Mutating a minibinder against PurS

The target is PurS, a subunit of phosphoribosylformylglycinamidine synthase from Thermoprotei.

Target sequence: MIYKVEFLITNKEGIRDPEGETVKKFIVDKVTNKVEDVRAGKYIVVNVNVSNKEDAENIAKLLLEKTRLYNPVIHKVEVRVKETENCHN

Starting minibinder sequence: SLEEQIENTIREFEEFIKNYRESEEGDEAIAQFLTDIFTKTLNGEDIDSMLTEEAFLRFFLRNPAVVSEGMDLIMMLYVLLEKLAANQ

Computed backbone of the complex, before any changes:
Amino acid sequence: MIYKVEFLITNKEGIRDPEGETVKKFIVDKVTNKVEDVRAGKYIVVNVNVSNKEDAENIAKLLLEKTRLYNPVIHKVEVRVKETENCHN
Amino acid sequence: SLEEQIENTIREFEEFIKNYRESEEGDEAIAQFLTDIFTKTLNGEDIDSMLTEEAFLRFFLRNPAVVSEGMDLIMMLYVLLEKLAANQ
């Protein structure tokens, strides 16, 4: 069964977000002055072949612990796990 | 230590830039721009003018992954240097 593991990686509060700042200044503010803040982050999807959602969640934790998928000094991460449609061949 | 973490961040950035320049996607303008921001950060110089240049947006839109990775290392260096200064 294929589970879609989504990682939403953004800068922690208090850490500057230069990509968001430049998008606000040169793109968003040219259209409207009603946007208070723009945050830019990374959206990473990992499709995992496991038997159940709990196993997919454990793989997500393993990836966060054992890889450089994010930088815990400057980032926060939100994890979402979804079952995908049809996982057969 | 903070000094070790700072030295490791410098080494990581140097390897990142070297690998990027050698890659098929390598772009000298992007590599030099990120290097200039990193160097100013290391020297305690103001980087606001570079982060608000239209060129920063163009480089980010051209290669979001590379610019984001470079800026992550720069922000990490900045945080570590702030912590070092606070301990003095």

All structures and binding effects described here are computed predictions, not experimental measurements.

What does E53I do to the starting design, our first reference? Predicted binding is much weaker. The binder's Glu53 sits in a loop and only grazes the target's Thr22 and Phe26, yet with isoleucine there the binder cannot be placed with confidence. Such light contacts do not explain the drop, though a β-branched side chain may suit the loop poorly.

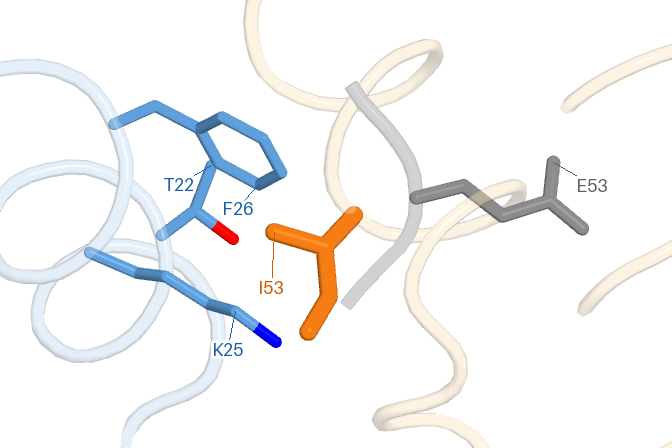
E53I near target Thr22, Lys25 and Phe26, with the old side chain in gray, the new one in orange and target residues in blue. Here and below, any dashes link polar atoms that lie close in one sampled model; the text follows the consensus of the predictions, so the two can differ.

How does the double mutation L57N/D72Y fare? It also gives much weaker predicted binding, with no reliable model of the complex. In the reference, Leu57 on binder helix 4 rests against target Thr22, Phe26 and Ile27. Asp72 on helix 5 forms a salt bridge with target Lys42, touches Ile74 and hydrogen bonds to His75. Either a polar group on a hydrophobic patch or the lost charge pair could be responsible.

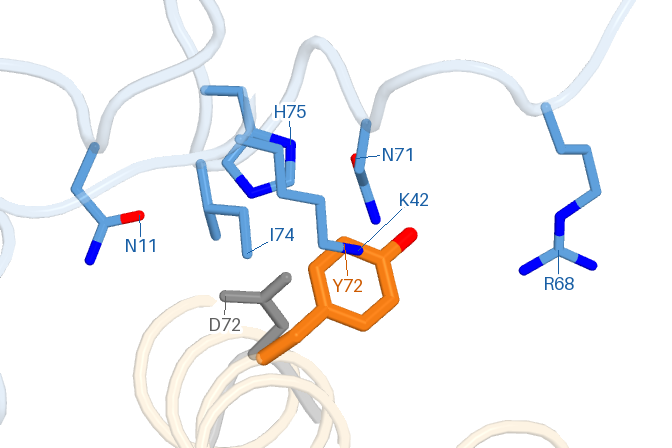
D72Y among target Asn11, Lys42, Arg68, Asn71, Ile74 and His75.

What about D72L alone? Again predicted binding is much weaker, and the binder's position is uncertain. Leucine resembles aspartate in shape but can neither pair with the target's Lys42 nor hydrogen bond to its His75, which suggests that the carboxylate is what matters.

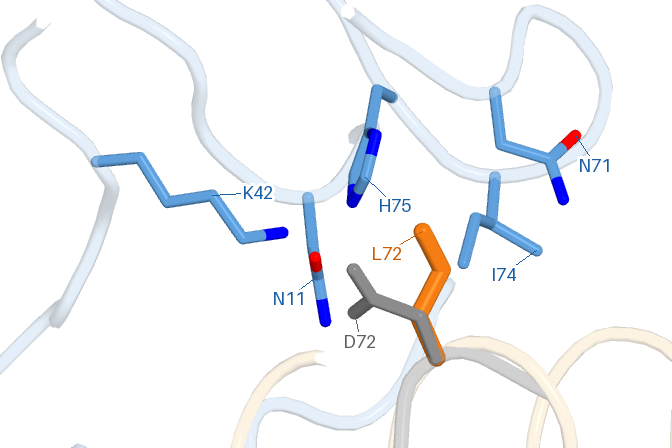
D72L overlaid on the reference pose, beside target Asn11, Lys42, Asn71, Ile74 and His75.

What happens with T52D/F60M? Predicted binding is stronger, and this variant becomes the reference. On binder helix 3, Thr52 simply leans on target Lys25, whereas Asp52 makes a salt bridge with it. On helix 4, Met60 keeps the phenylalanine's contacts with target Glu19 and Val23 and adds Thr22, which binder Leu57 stops touching. The charge pair, the flexible methionine or both may account for the gain.

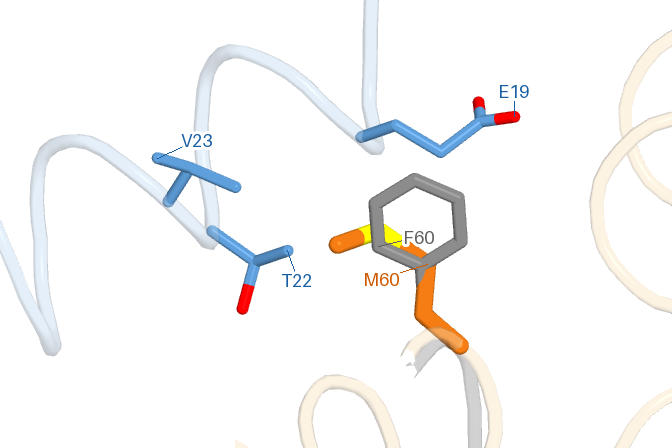
F60M with target Glu19, Thr22 and Val23.

Where does L57F lead? To stronger predicted binding, so it is carried forward too. The binder's Phe57 holds on to target Phe26 and Ile27 and also reaches Thr22. The larger aromatic side chain probably covers this mostly hydrophobic stretch of helix more fully than leucine does.

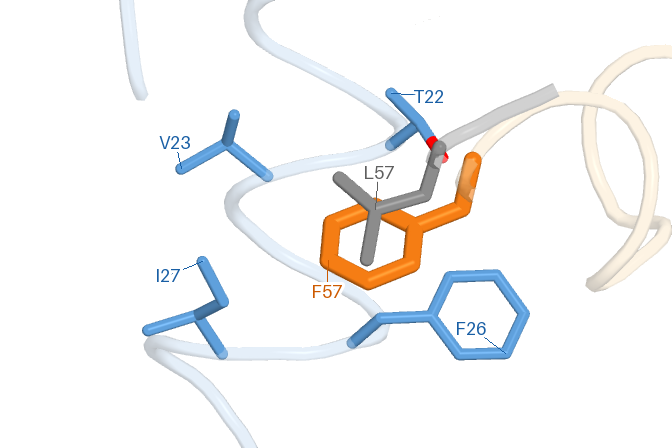
L57F with target Thr22, Val23, Phe26 and Ile27.

What is the effect of M76Q on helix 5? Predicted binding is about the same, and the reference stays. Like methionine, the binder's Gln76 lies against target Val73, and it adds a hydrogen bond to target Asn71. That bond may only repay the cost of taking the amide out of water.

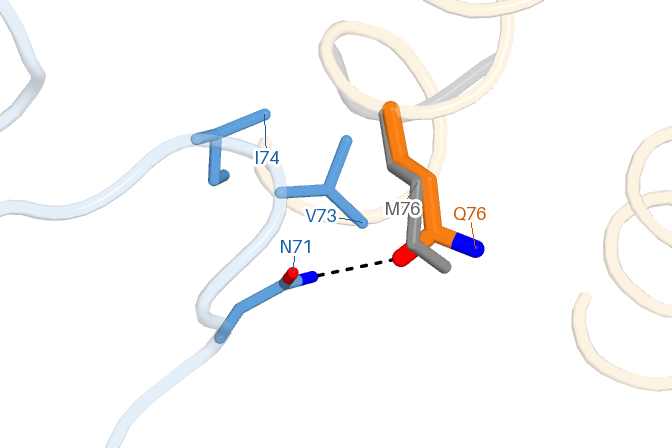
M76Q beside target Asn71, Val73 and Ile74.

How does F57L/V79Q compare? This variant has weaker predicted binding. Back as leucine, binder position 57 loses target Thr22. On helix 5, Val79 touches target Ile15 and Val73, while Gln79 keeps only Ile15. Undoing the earlier gain at 57 likely contributes, so the glutamine's own cost is unclear.

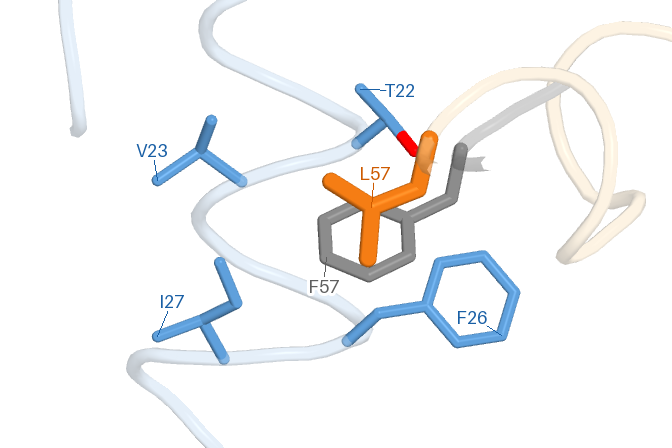
F57L with target Thr22, Val23, Phe26 and Ile27.

What does M75V bring? Predicted binding is essentially unchanged, and methionine is retained. The binder's Met75, on helix 5, meets target Arg16, Pro18 and Ile74. The shorter valine gives up Arg16 but keeps the others, so the nonpolar contacts seem to be enough here.

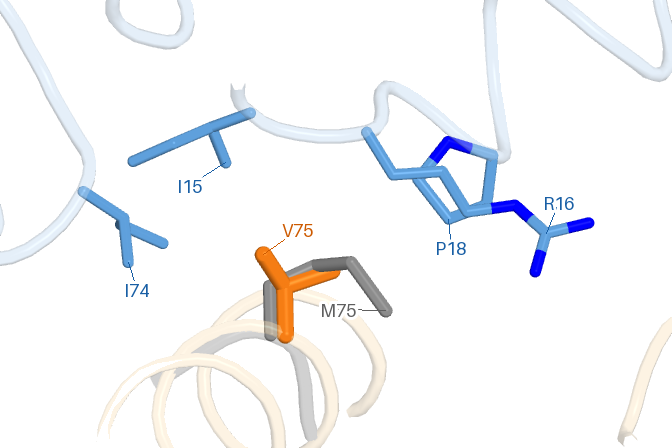
M75V among target Ile15, Arg16, Pro18 and Ile74.

And L51Q/E53V? Predicted binding is much weaker, with no trustworthy arrangement of the two proteins. Leu51 on binder helix 3 normally sits against target Pro18, and Glu53 brushes target Phe26. Glutamine puts a polar group at a nonpolar contact, while valine is β-branched like the earlier isoleucine at 53. Either could do the damage.

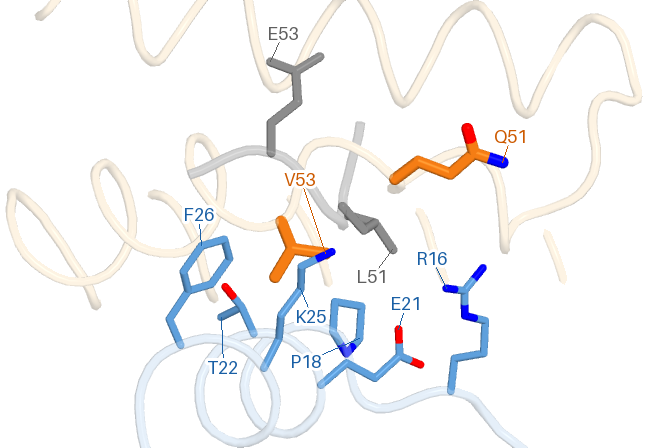
L51Q/E53V overlaid on the reference pose, near target Arg16, Pro18, Glu21, Thr22, Lys25 and Phe26.

What comes of E12D/F57M? The result is weaker predicted binding. On binder helix 1, Asp12 forms a salt bridge with target Arg68, which Glu12 hardly reaches in this reference. Met57 meets the same target residues as Phe57, namely Thr22, Phe26 and Ile27. The contacts alone do not explain the loss, although a flat ring may fit there better than a flexible chain.

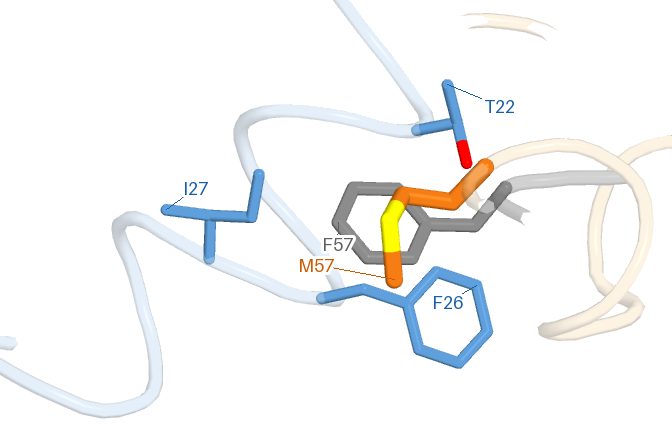
F57M with target Thr22, Phe26 and Ile27.

How does E53S/M76A turn out? Predicted binding is stronger, making this variant the new reference. The binder's Ser53 skims target Phe26 just as glutamate does. Ala76 stays in touch with target Val73, and binder Leu80 now joins it. A smaller residue at 76 may let helix 5 settle closer, or serine may suit the loop, but neither mutation is tested alone.

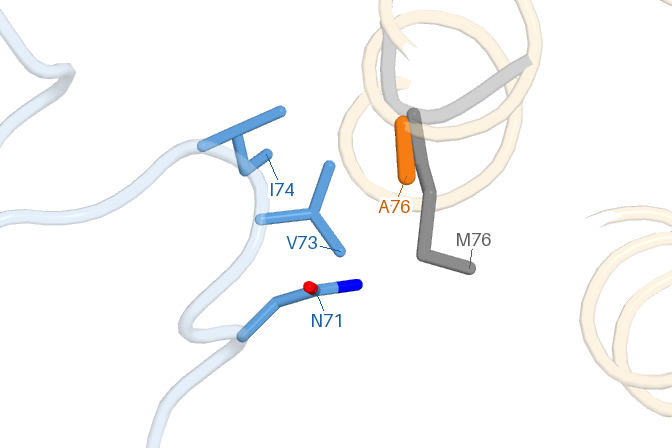
M76A beside target Asn71, Val73 and Ile74.

What about D52F/E54I? It leaves predicted binding much weaker and the binder without a dependable placement. In the current reference, binder Asp52 engages target Lys25 through a backbone hydrogen bond, and Glu54 on helix 4 lies against target Phe26. Trading both acids for bulky hydrophobic residues may disturb the turn between helices 3 and 4, or remove useful charge near the lysine.

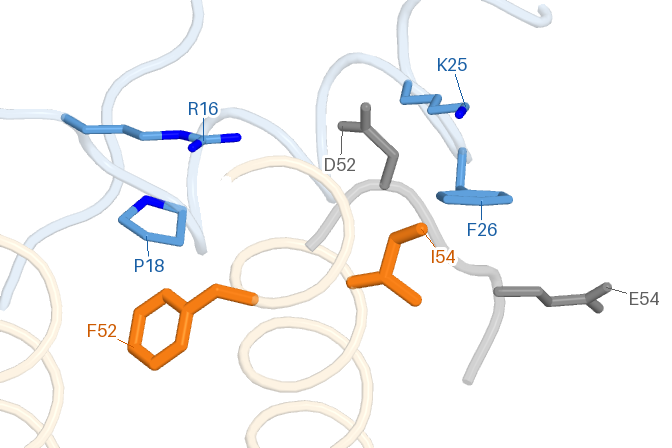
D52F/E54I overlaid on the reference pose, near target Arg16, Pro18, Lys25 and Phe26.

What does M75F/L80K do on helix 5? Predicted binding is much weaker. The binder's Phe75 keeps target Pro18 and Ile74 and adds Ile15 and Arg16, while Lys80 nearly loses the leucine's contact with target Val73. Elsewhere, binder Asp52 gains a salt bridge to target Arg16, and binder Met60 touches target Glu19. However, binder Leu51 and Met71 come away from Pro18, and binder Ser68 loses its hydrogen bond to Glu19. The ring may wedge the interface out of position, and a charged lysine is probably a poor neighbor for Val73.

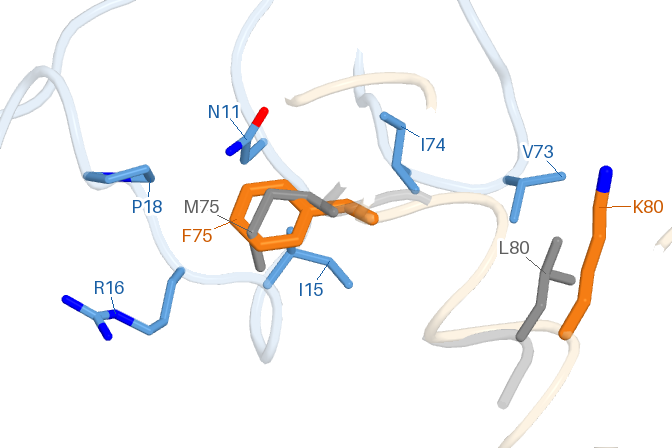
M75F/L80K with target Asn11, Ile15, Arg16, Pro18, Val73 and Ile74.

How does L51K/F56G fare? Here predicted binding is weaker. The binder's Lys51 preserves the contact with target Pro18 and gains a salt bridge to Glu21 and a hydrogen bond to Thr22, but sits near the target's similarly charged Arg16. Glycine at 56 on helix 4 removes the ring that covers Pro18 and Thr22. Binder Asp52 also settles against target Lys25, while binder Glu54 leaves target Phe26. The new interactions apparently cannot offset the lost packing and possible repulsion.

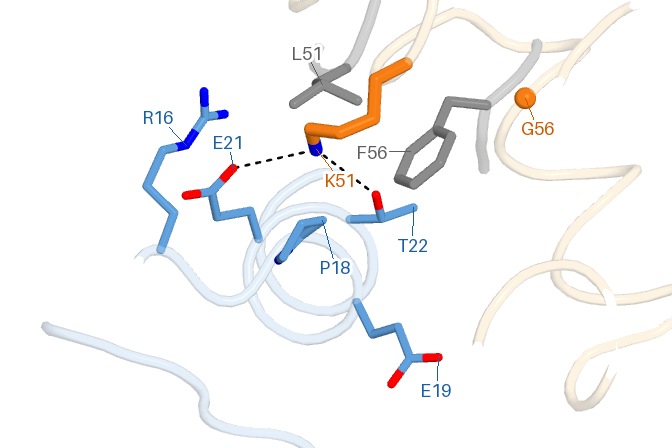
L51K/F56G with target Arg16, Pro18, Glu19, Glu21 and Thr22.

What happens with F57W/M75L? Predicted binding comes out weaker. The binder's Trp57 keeps target Thr22 and Phe26 but misses Ile27, while Leu75 matches methionine's contacts with target Pro18 and Ile74. Binder Met60 gains target Glu19, but binder Leu51, Glu54 and Phe56 lose target Pro18, Phe26 and Thr22, respectively. Tryptophan may be too large for the site, though a role for Leu75 cannot be excluded.

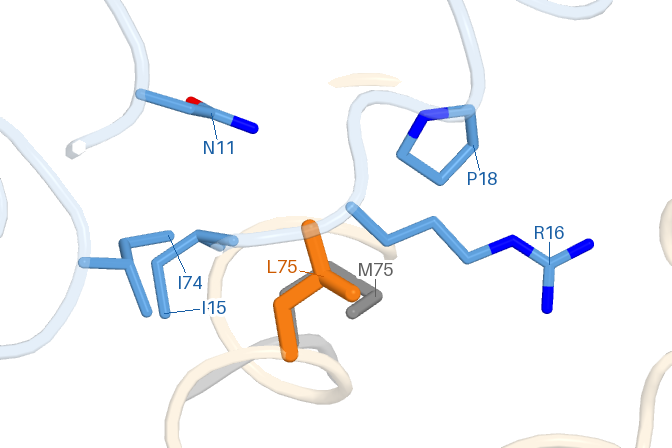
M75L among target Asn11, Ile15, Arg16, Pro18 and Ile74.

What is the effect of F56Y? Predicted binding stays about level, and the mutation is not kept. The binder's Tyr56 covers target Pro18 and Thr22 as phenylalanine does, suggesting that the ring does the work and the hydroxyl is tolerated. Target Glu19 gains a contact with binder Met60 and loses its hydrogen bond to binder Ser68.

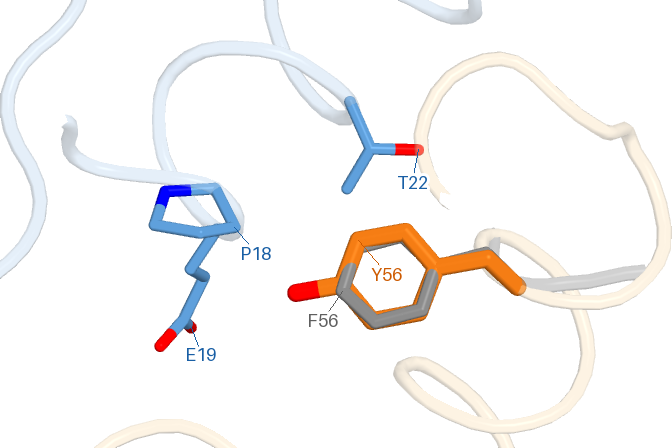
F56Y with target Pro18, Glu19 and Thr22.

The best design overall carries T52D/E53S/L57F/F60M/M76A. Its predicted binding is much stronger than the starting design's, and its interface is modelled with confidence.

Final sequence: SLEEQIENTIREFEEFIKNYRESEEGDEAIAQFLTDIFTKTLNGEDIDSMLDSEAFFRFMLRNPAVVSEGMDLIMALYVLLEKLAANQ

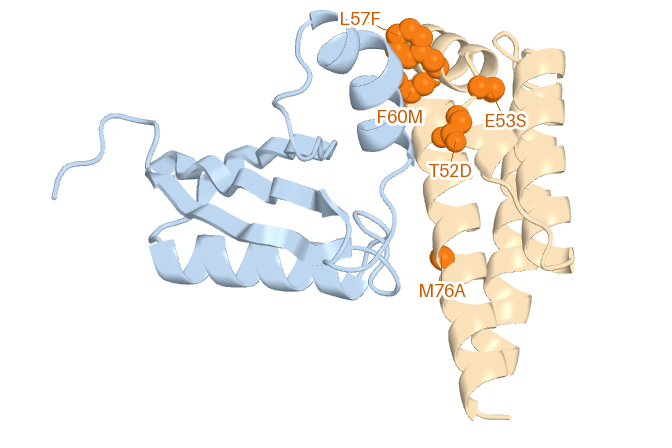
The final complex, with the target in pale blue, the binder in pale orange and the side chains that differ from the start as orange spheres.

The predictions favor a binder that covers two largely nonpolar areas of PurS. Along the target helix from Pro18 to Ile27, binder Leu51, Met71 and an aromatic ring at 56 gather around Pro18, while phenylalanine is the best residue tried at 57 for spanning Thr22, Phe26 and Ile27. Around target Ile15, Val73 and Ile74, the favored binder has methionine or valine at 75, followed by Ala76, Val79 and Leu80.

Among the polar positions, binder Asp72 has the clearest support, facing target Lys42 and His75. The best design also pairs its Glu12 and Asp48 with target Arg68 and Arg16, and hydrogen bonds its Asp52 and Ser68 to target Lys25 and Glu19. Its Asp52, Ser53, Met60 and Ala76 are supported only as parts of double mutations.

The predictions argue most directly against isoleucine at binder position 53 and losing the carboxylate at 72. With less certainty, because the mutations come in pairs, they also discourage larger rings at 57 or 75, glycine at 56, bulky hydrophobic residues at 52 and 54, and polar or charged side chains at 51, 57, 79 or 80.